# Side-chain requirements for a minibinder against a Gp49-like protein

The site on the target, a bacterial, phage-derived Gp49-like protein, posed a problem of mixed chemistry. Its largely helical surface set small and branched hydrophobic side chains among lysines and carboxylates, so a partner had to cover nonpolar patches while accommodating charges of both signs. Every structure and binding outcome described here was computed, and none came from experiment.

Target sequence: MGFIRYFPDDNSSSSNRLKKLIEEEFKNKNKKLFKRLEVELAKMDLIGADYIFSVLEEERGFNNKKKKIVVLESNFYELRVPKQSKEGVFRVYFTIFPDNKKIMILDAEYKTEKEPKRLEPARNKLKRLKKEAGWNE

Starting 76-residue minibinder: EIEDFSGLSTKEKAEVLLREAISRLLNVLERERRRRHHHHHHHHHHHHHHRHYSSEIRSYLRIIAKLIEKIRLSDD

Predicted complex (target, then binder):
């Protein structure tokens, strides 16, 4: 039983589009970095929110350019693989359910030196999630 | 240092992560022991019951507990 859920949460559908994007398309963007992303996603899935909190504690006091996990807003996070790169950066946007500590992946992208394209869509998904499902549900 | 999870089962991934978490915990504990040693000789026989678990120690203990449980459940 894993801690990761993918937006929209349709009760663990293997047909989830965001899950397929990450698992099937991202490796074609950068195979080497994708292997590192898989390790990070496995940590999130097997350890859950405790992994996130341990990273936030370890990186306290780092400037944002050196952080693996950036806090964007209250309960809105960005995983970056890698922290710095000549080639590009995988970014995974997520939140943590307050009551069961599962991790909802809201959106993701492979970013190459340009403005992030999936940050605002992820923010909008979080807003919907908070409104529709409530944090206590 | 974790480099690649290709071909690993869920149990094997959890075992690798457990080794890393234990190693990180041991490093934190050794750092805390050195800090306690420097403070100890200033207080004679005063009650020194400090268990200064940093938030790092608690975090790694929680991670280790979760990974052990995941490994146990994988033996189903």
């Amino acid at each position: 039983m894993g801690f990761i859920r993918y937006f929209p949460d349709d009760n663990s559908s293997s047909s989830n589009r965001l899950k397929k994007l990450i698992e099937e398309e991202f490796k074609n963007k950068n195979k080497k970095l994708f292997k590192r992303l898989e390790v990070e996603l496995a940590k999130m899935d097997l350890i859950g929110a405790d992994y996130i909190f341990s990273v936030l504690e370890e990186e306290r006091g780092f400037n944002n350019k050196k952080k693996k996990i950036v806090v964007l807003e209250s309960n809105f996070y960005e995983l970056r693989v890698p922290k710095q790169s000549k080639e590009g950066v995988f970014r995974v946007y997520f939140t943590i359910f307050p009551d069961n500590k599962k991790i909802m992946i809201l959106d993701a992208e492979y970013k190459t030196e340009k403005e992030p394209k999936r940050l605002e869509p992820a923010r909008n998904k979080l807003k919907r999630l908070k409104k529709e499902a409530g944090w206590n549900e | 240092e974790i480099e690649d999870f290709s071909g690993l089962s869920t149990k094997e991934k959890a075992e690798v992560l457990l080794r890393e978490a234990i190693s990180r915990l041991l490093n934190v504990l050794e750092r805390e022991r050195r800090r306690r040693h420097h403070h100890h000789h200033h207080h004679h026989h005063h009650h020194h019951h400090h268990r200064h678990y940093s938030s790092e120690i608690r975090s790694y203990l929680r991670i280790i507990a979760k990974l052990i449980e995941k490994i146990r459940l994988s033996d189903d």

In the starting model, the binder's N-terminal loop and first helix lay against target Lys35, Val39 and Ala42. Its second helix met target Lys43 and Glu58, and its third ran along target Phe3, Leu46, Ile47, Asp50, Ser54 and Glu57. In each round, a script introduced binder mutations into the parent sequence, meaning the best design so far, and the variant was compared with that parent. Mutations came in pairs, so their individual contributions could only be inferred.

## p.Glu20Asp/p.Val28Ile

The p.Glu20Asp/p.Val28Ile variant ranked about level with the starting design, which remained the parent. In the second helix, the shorter Asp20 lost the salt bridge that Glu20 had made with target Lys43, suggesting that this ion pair was dispensable. Neither valine nor isoleucine at binder position 28 consistently reached the target.

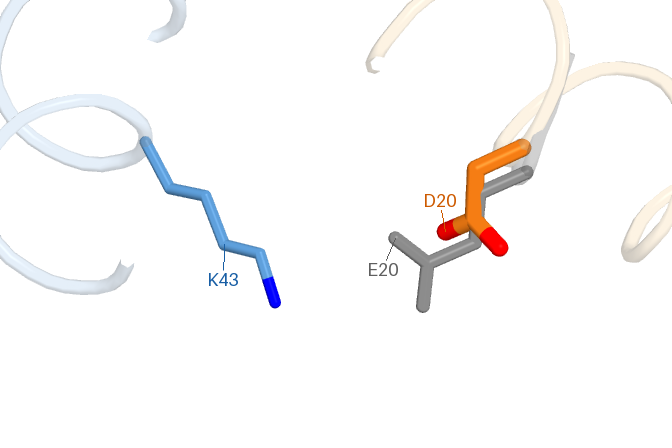
The p.Glu20Asp mutation beside target Lys43, with the old side chain gray, the new one orange and target residues blue, as in all close-ups. Each close-up shows one of several predicted models, with close polar atoms joined by dashes; the text goes by what most predictions agree on, which may be fewer bonds.

## p.Phe5Asn/p.Leu67Met

A large predicted loss followed p.Phe5Asn/p.Leu67Met. In the parent, first-helix Phe5 had covered target Val39 and Ala42, and third-helix Leu67 had rested against target Ile47. The variant could not be placed reliably. Polar asparagine and flexible methionine plausibly suited these nonpolar patches less well.

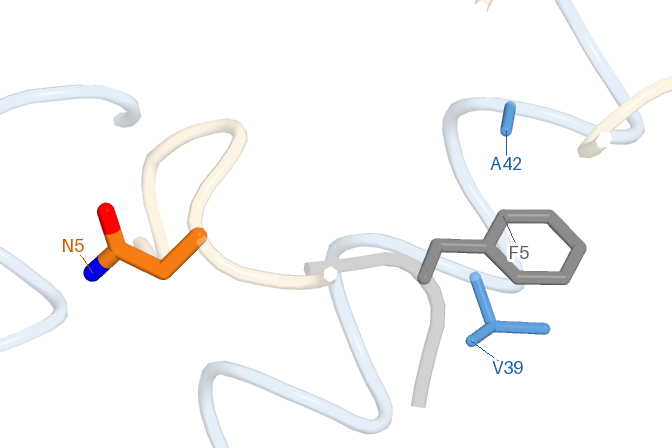
The p.Phe5Asn mutation near target Val39 and Ala42, with the variant overlaid on the parent's pose.

## p.Leu17Ala/p.Ser55Ala

The calculation strongly disfavored p.Leu17Ala/p.Ser55Ala. Truncating second-helix Leu17 removed its contact with target Lys43, whose long aliphatic stem can serve as a hydrophobic surface. In the third helix, Ala55 lacked the hydroxyl that had hydrogen-bonded to target Glu57. Binder Tyr60 gained contact with target Ser54, but the salt bridges from binder Asp4 to target Lys35 and binder Arg62 to target Asp50 disappeared.

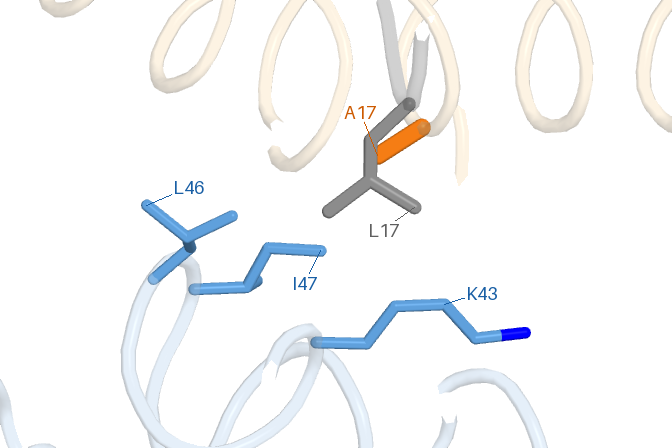
The p.Leu17Ala mutation with target Lys43, Leu46 and Ile47.

## p.Ser59His/p.Lys66Tyr

With p.Ser59His/p.Lys66Tyr, the design ranked far worse. Both positions lay in the third helix, where Ser59 had sat against target Ser54, and Lys66 had touched target Phe3 while pairing with target Asp50. No dependable binding mode emerged, perhaps because the rings crowded the interface or because tyrosine could not replace the positive charge.

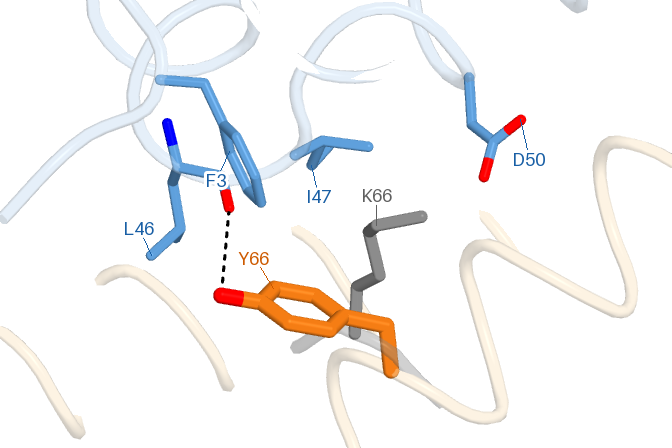
The p.Lys66Tyr mutation with target Phe3, Leu46, Ile47 and Asp50.

## p.Phe5Trp/p.Ser55Lys

The p.Phe5Trp/p.Ser55Lys pair was predicted to diminish binding sharply. Trp5 still covered target Val39 and Ala42. Lys55 touched target Glu57 without the serine's hydrogen bond and brought a potentially repulsive charge near target Arg60. Binder Asp4 also left target Lys35, and binder Arg62 no longer fitted closely against target Asp50.

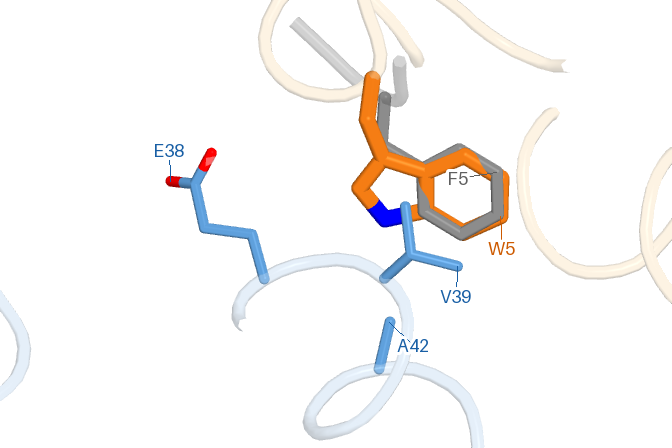
The p.Phe5Trp mutation with target Glu38, Val39 and Ala42.

## p.Phe5Trp/p.Tyr60Ala

The p.Phe5Trp/p.Tyr60Ala variant was expected to be a much weaker binder. The indole reached target Glu38 as well as Val39 and Ala42, while third-helix Ala60 gave up the tyrosine's marginal contact with target Glu58. Binder Asp4 and Arg62 lost their salt bridges. Both tryptophan variants had now fared poorly, hinting that the larger ring was unwelcome, although neither isolated it.

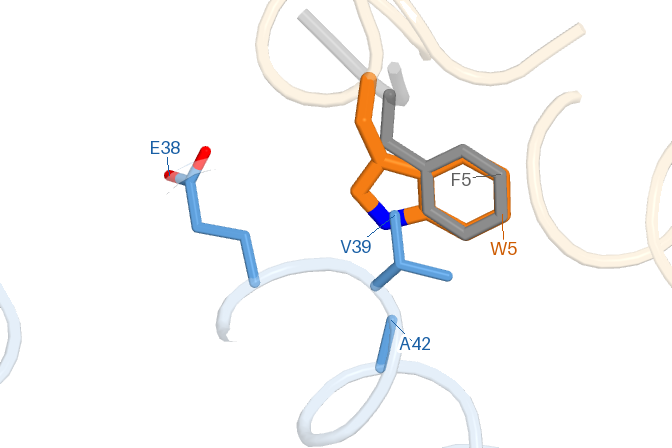
The p.Phe5Trp mutation of this variant beside target Glu38, Val39 and Ala42.

## p.Ser59Ala/p.Arg62Glu

Combining p.Ser59Ala/p.Arg62Glu produced a large predicted loss, and the variant's position on the target was uncertain. Third-helix Arg62 had formed a salt bridge with target Asp50, so glutamate probably turned attraction into repulsion. Removing the Ser59 hydroxyl beside target Ser54 may also have contributed.

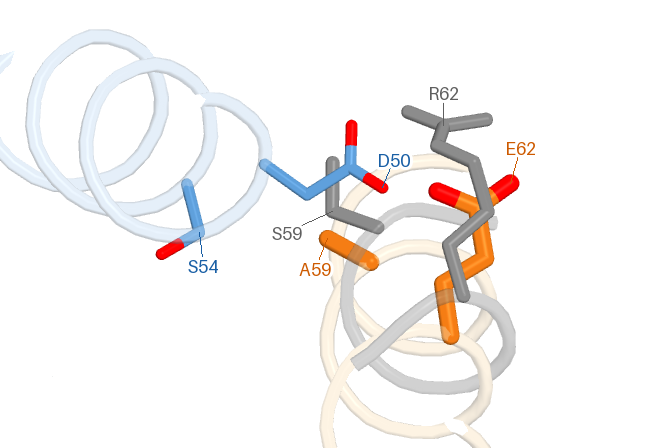
The p.Arg62Glu and p.Ser59Ala mutations with target Asp50 and Ser54.

## p.Ile2Met/p.Asp4Glu

The p.Ile2Met/p.Asp4Glu variant ranked worse. Ile2, in the N-terminal loop, had touched target Val39, and first-helix Asp4 had paired with target Lys35. Neither replacement held a lasting contact, so preserving hydrophobicity and charge with longer side chains did not preserve the interactions.

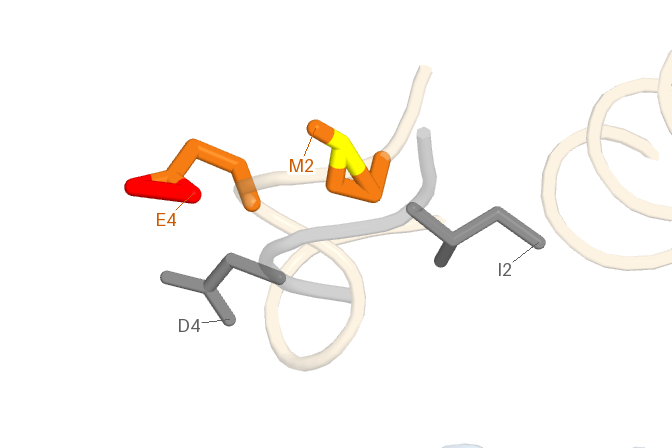
The p.Asp4Glu and p.Ile2Met mutations, with the parent overlaid on the new pose and no target residue near enough to draw.

## p.Ala14Ile/p.Arg24Tyr

The p.Ala14Ile/p.Arg24Tyr pair in the second helix was heavily disfavored by the calculation. Ala14 had only grazed target Leu46, whereas Arg24 had formed a salt bridge with target Glu58. The variant yielded no trustworthy arrangement. Tyrosine necessarily removed the ion pair, and the bulkier isoleucine may have been hard to accommodate.

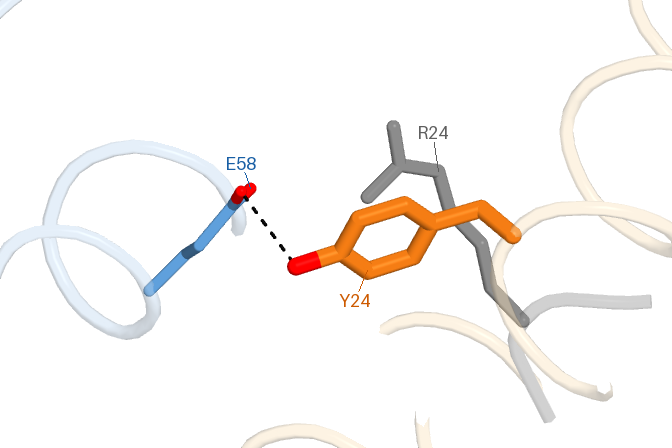
The p.Arg24Tyr mutation beside target Glu58.

## p.Leu17Ile/p.Ile63Leu

Binding was predicted to fall steeply with p.Leu17Ile/p.Ile63Leu. Yet Ile17 added target Ala42 to its Lys43 contact, and third-helix Leu63 reached target Tyr51 and Ser54 as well as Ile47 and Asp50. Binder Lys66 also drew against target Asp50, but binder Asp4 and Arg62 lost their salt bridges. Broader contact may therefore have come with a poorer fit.

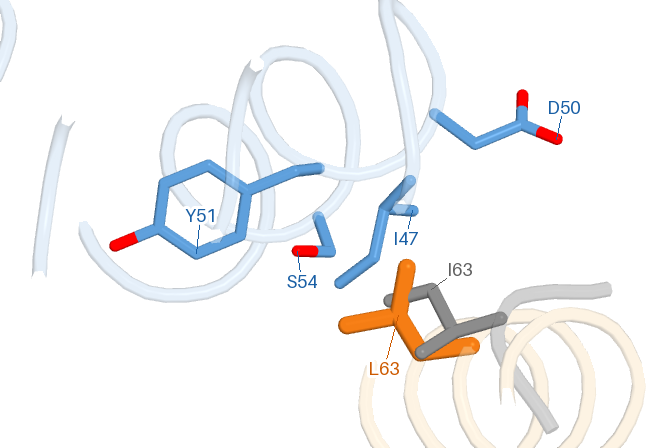
The p.Ile63Leu mutation with target Ile47, Asp50, Tyr51 and Ser54.

## p.Ile2Leu/p.Ala14Glu

A predicted loss accompanied p.Ile2Leu/p.Ala14Glu. Leu2 kept target Val39 and added Arg36, while Glu14 placed a charge at the fringe of nonpolar target Leu46, a likely mismatch. Binder Lys66 gained a hydrogen bond to the backbone of target Ile47, but binder Lys70 lost one to the backbone of target Met1, and binder Asp4 left target Lys35.

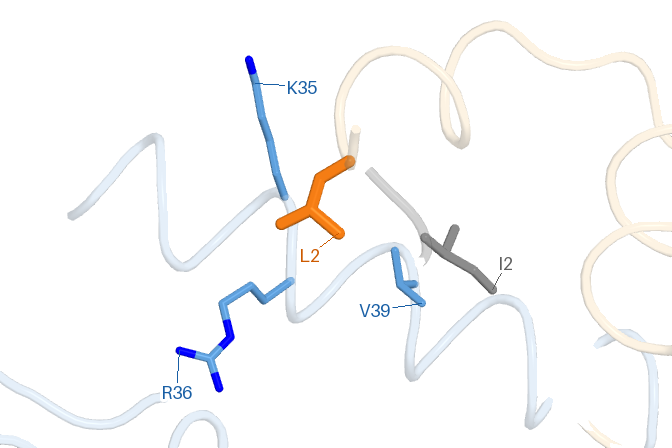
The p.Ile2Leu mutation with target Lys35, Arg36 and Val39, the parent overlaid on the new pose.

## p.Leu17Ile/p.Lys70Pro

The calculation disfavored p.Leu17Ile/p.Lys70Pro. Ile17 again touched target Ala42 and Lys43. Pro70 lost the lysine's contacts with target Met1 and Leu46 and, lacking an amide hydrogen, may have distorted the end of the third helix. Binder Ile63 withdrew from target Asp50, and binder Asp4 approached the like-charged target Glu38.

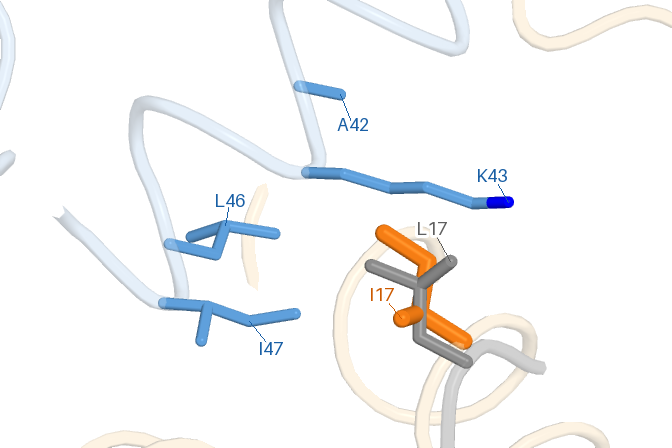
The p.Leu17Ile mutation with target Ala42, Lys43, Leu46 and Ile47.

## p.Phe5Tyr/p.Glu20Tyr

The design carrying p.Phe5Tyr/p.Glu20Tyr ranked far worse and could not be docked with any certainty. Tyr5 added a hydroxyl to the ring that had covered target Val39 and Ala42, and Tyr20 replaced the partner of target Lys43. Since that salt bridge had been lost harmlessly before, added bulk or a buried hydroxyl seemed the likelier cause.

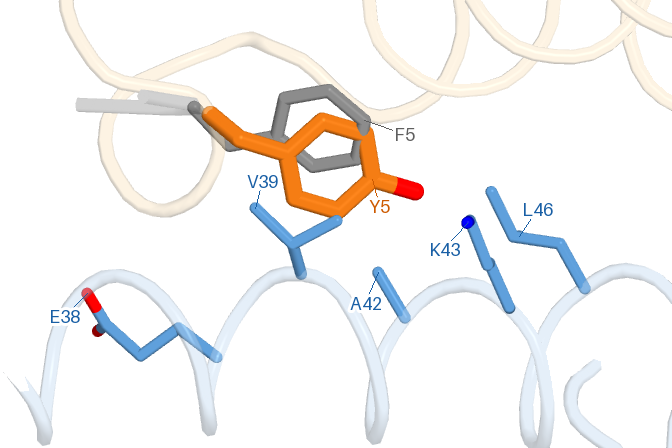
The p.Phe5Tyr mutation with target Glu38, Val39, Ala42, Lys43 and Leu46, the variant overlaid on the parent's pose.

## p.Ser59Ala/p.Ile63Glu

A much weaker binder was expected from p.Ser59Ala/p.Ile63Glu. Ala59 stayed against target Ser54. Glu63 hydrogen-bonded to that serine and lost contact with target Asp50, but kept its charged side chain against hydrophobic target Ile47, probably at a desolvation cost. Binder His52 and Tyr60 gained contacts, while binder Arg24 neared target Lys43 and binder Asp4 left target Lys35.

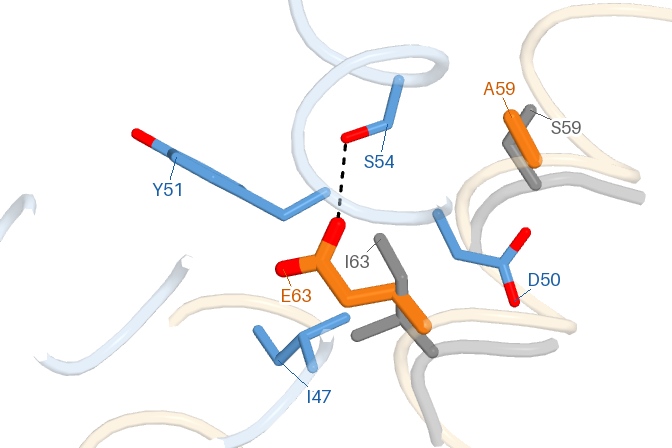
The p.Ile63Glu and p.Ser59Ala mutations with target Ile47, Asp50, Tyr51 and Ser54.

## p.Ile63Val/p.Lys70Ala

The p.Ile63Val/p.Lys70Ala pair was predicted to boost binding, and the variant became the parent sequence. Val63 retained target Ile47 but not Asp50, while Ala70 gave up the hydrogen bond to target Met1 and only brushed target Leu46. Binder Asp4 left target Lys35, and binder Arg24 lay near target Lys43 and Lys68. These contacts did not explain the gain. Compact valine and helix-favoring alanine may simply have let the third helix settle better.

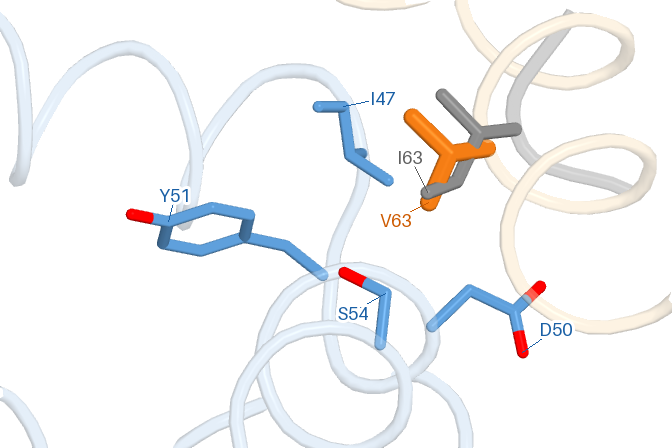
The p.Ile63Val mutation with target Ile47, Asp50, Tyr51 and Ser54.

## p.Phe5Pro/p.Leu17Asn

Against the new parent, p.Phe5Pro/p.Leu17Asn gave a large predicted loss. Phe5 and Leu17 had together covered target Val39, Ala42 and Lys43, and the variant found no reliable placement. Proline and asparagine both reduced that hydrophobic cover and may also have destabilized their helices.

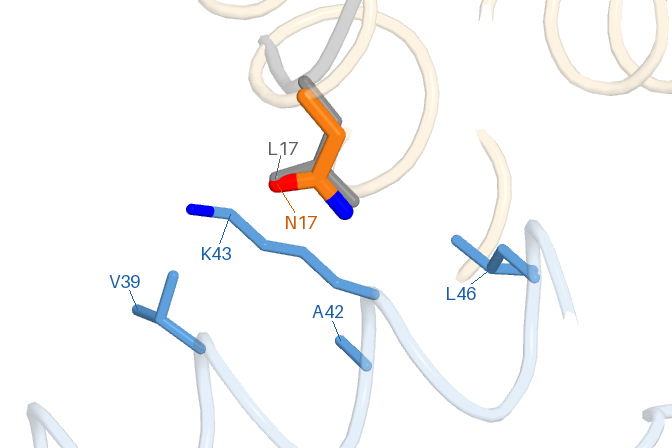
The p.Leu17Asn mutation with target Val39, Ala42, Lys43 and Leu46, the variant overlaid on the parent's pose.

## p.Glu20Met/p.Arg62Leu

The calculation ranked p.Glu20Met/p.Arg62Leu far below the parent. Met20 touched target Val39 instead of pairing with Lys43, and Leu62 lay against target Asp50 with no charge to complement it. The binder shifted, separating its Arg24 from target Glu58 and its Ser59 from target Ser54. Target Glu58 instead hydrogen-bonded to binder Ser59 and faced the like-charged binder Glu56. The added hydrophobic residues may have encouraged a less complementary alignment.

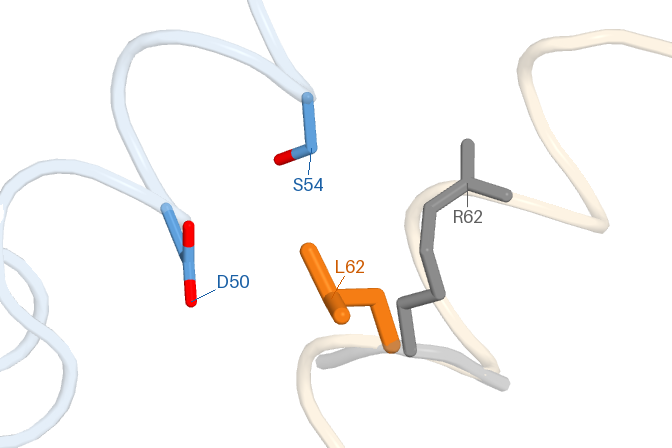
The p.Arg62Leu mutation with target Asp50 and Ser54, the parent overlaid on the new pose.

## p.Ser6Met/p.Glu56Leu

The p.Ser6Met/p.Glu56Leu variant was favored by the calculation and became the parent, retaining Val63 and Ala70. In the first helix, Ser6 had scarcely reached target Glu38, whereas Met6 spread across Glu38, Val39 and Ala42, taking over the last from binder Phe5. In the third helix, Leu56 removed a negative charge beside target Glu57 and extended the contact to Glu58. Binder His52 met target Arg60 and binder Tyr60 met target Glu58, while binder Glu20 lost its salt bridge. Better nonpolar cover, reduced repulsion or both could have accounted for the gain.

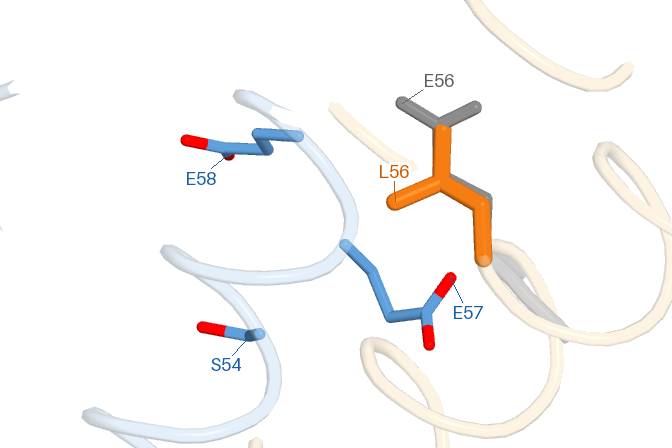
The p.Glu56Leu mutation with target Ser54, Glu57 and Glu58.

## p.Phe5Leu/p.His49Ala

Predicted binding was essentially unchanged by p.Phe5Leu/p.His49Ala, and the parent was kept. Leu5 preserved the contact with target Val39, so an aromatic ring appeared unnecessary in this background. Third-helix position 49 stayed off the interface. Binder Met6 lost its contacts while binder Asp4 and Glu20 regained their salt bridges, possibly an even exchange.

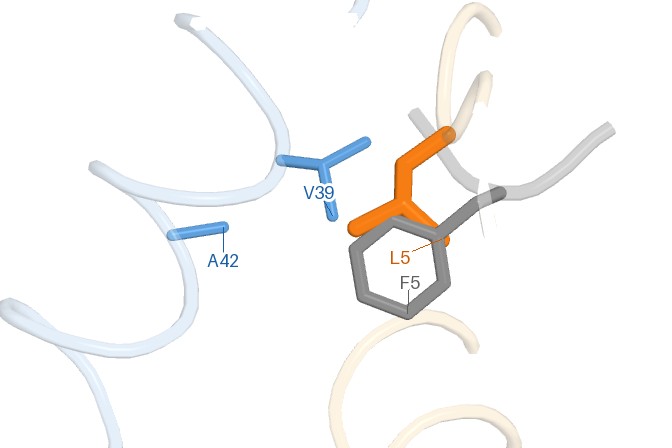
The p.Phe5Leu mutation with target Val39 and Ala42.

## The resulting design and what the target favors

The best design carried p.Ser6Met/p.Glu56Leu/p.Ile63Val/p.Lys70Ala. It ranked far better than the start, and its interface was predicted with confidence.

Final sequence: EIEDFMGLSTKEKAEVLLREAISRLLNVLERERRRRHHHHHHHHHHHHHHRHYSSLIRSYLRVIAKLIEAIRLSDD

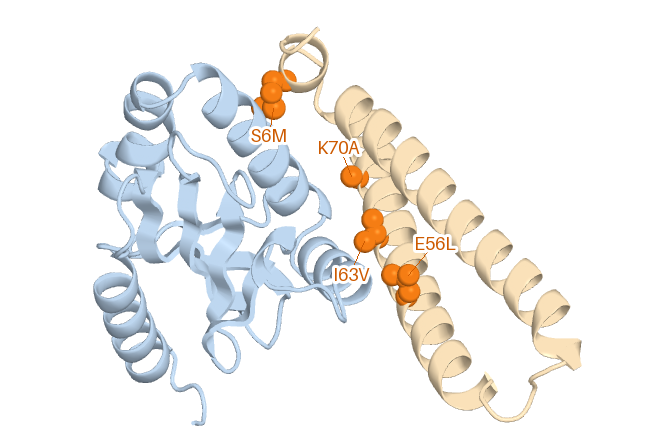
The final complex, with the target pale blue, the binder pale orange and side chains that differ from the start shown as orange spheres.

The predictions favored nonpolar cover for target Val39, Ala42 and the stem of Lys43, supplied by binder Phe5, Met6 and Leu17. Leucine was tolerated at binder position 5, whereas variants with tryptophan, tyrosine, asparagine or proline there all ranked far worse. Target Ile47 was best served by compact binder Val63 alongside Leu67, with the stem of binder Lys13 against target Leu46 and a small alanine at binder position 70.

The acidic part of the site favored positive partners, namely binder Arg62 and Lys66 for target Asp50 and binder Arg24 for target Glu58. Around target Ser54, Glu57 and Glu58, the preferred binder residues were uncharged: small Ser59, hydrogen-bonding Ser55 and Tyr60, and nonpolar Leu56, with His52 against target Arg60. By contrast, the salt bridges to target Lys35 and Lys43 and the hydrogen bond to target Met1 appeared expendable.

Subject to the pairing of mutations, the predictions argued against carboxylates facing the target's acids or Ile47, removal of the basic anchors, proline in the helices, and bulk added merely to make more contact.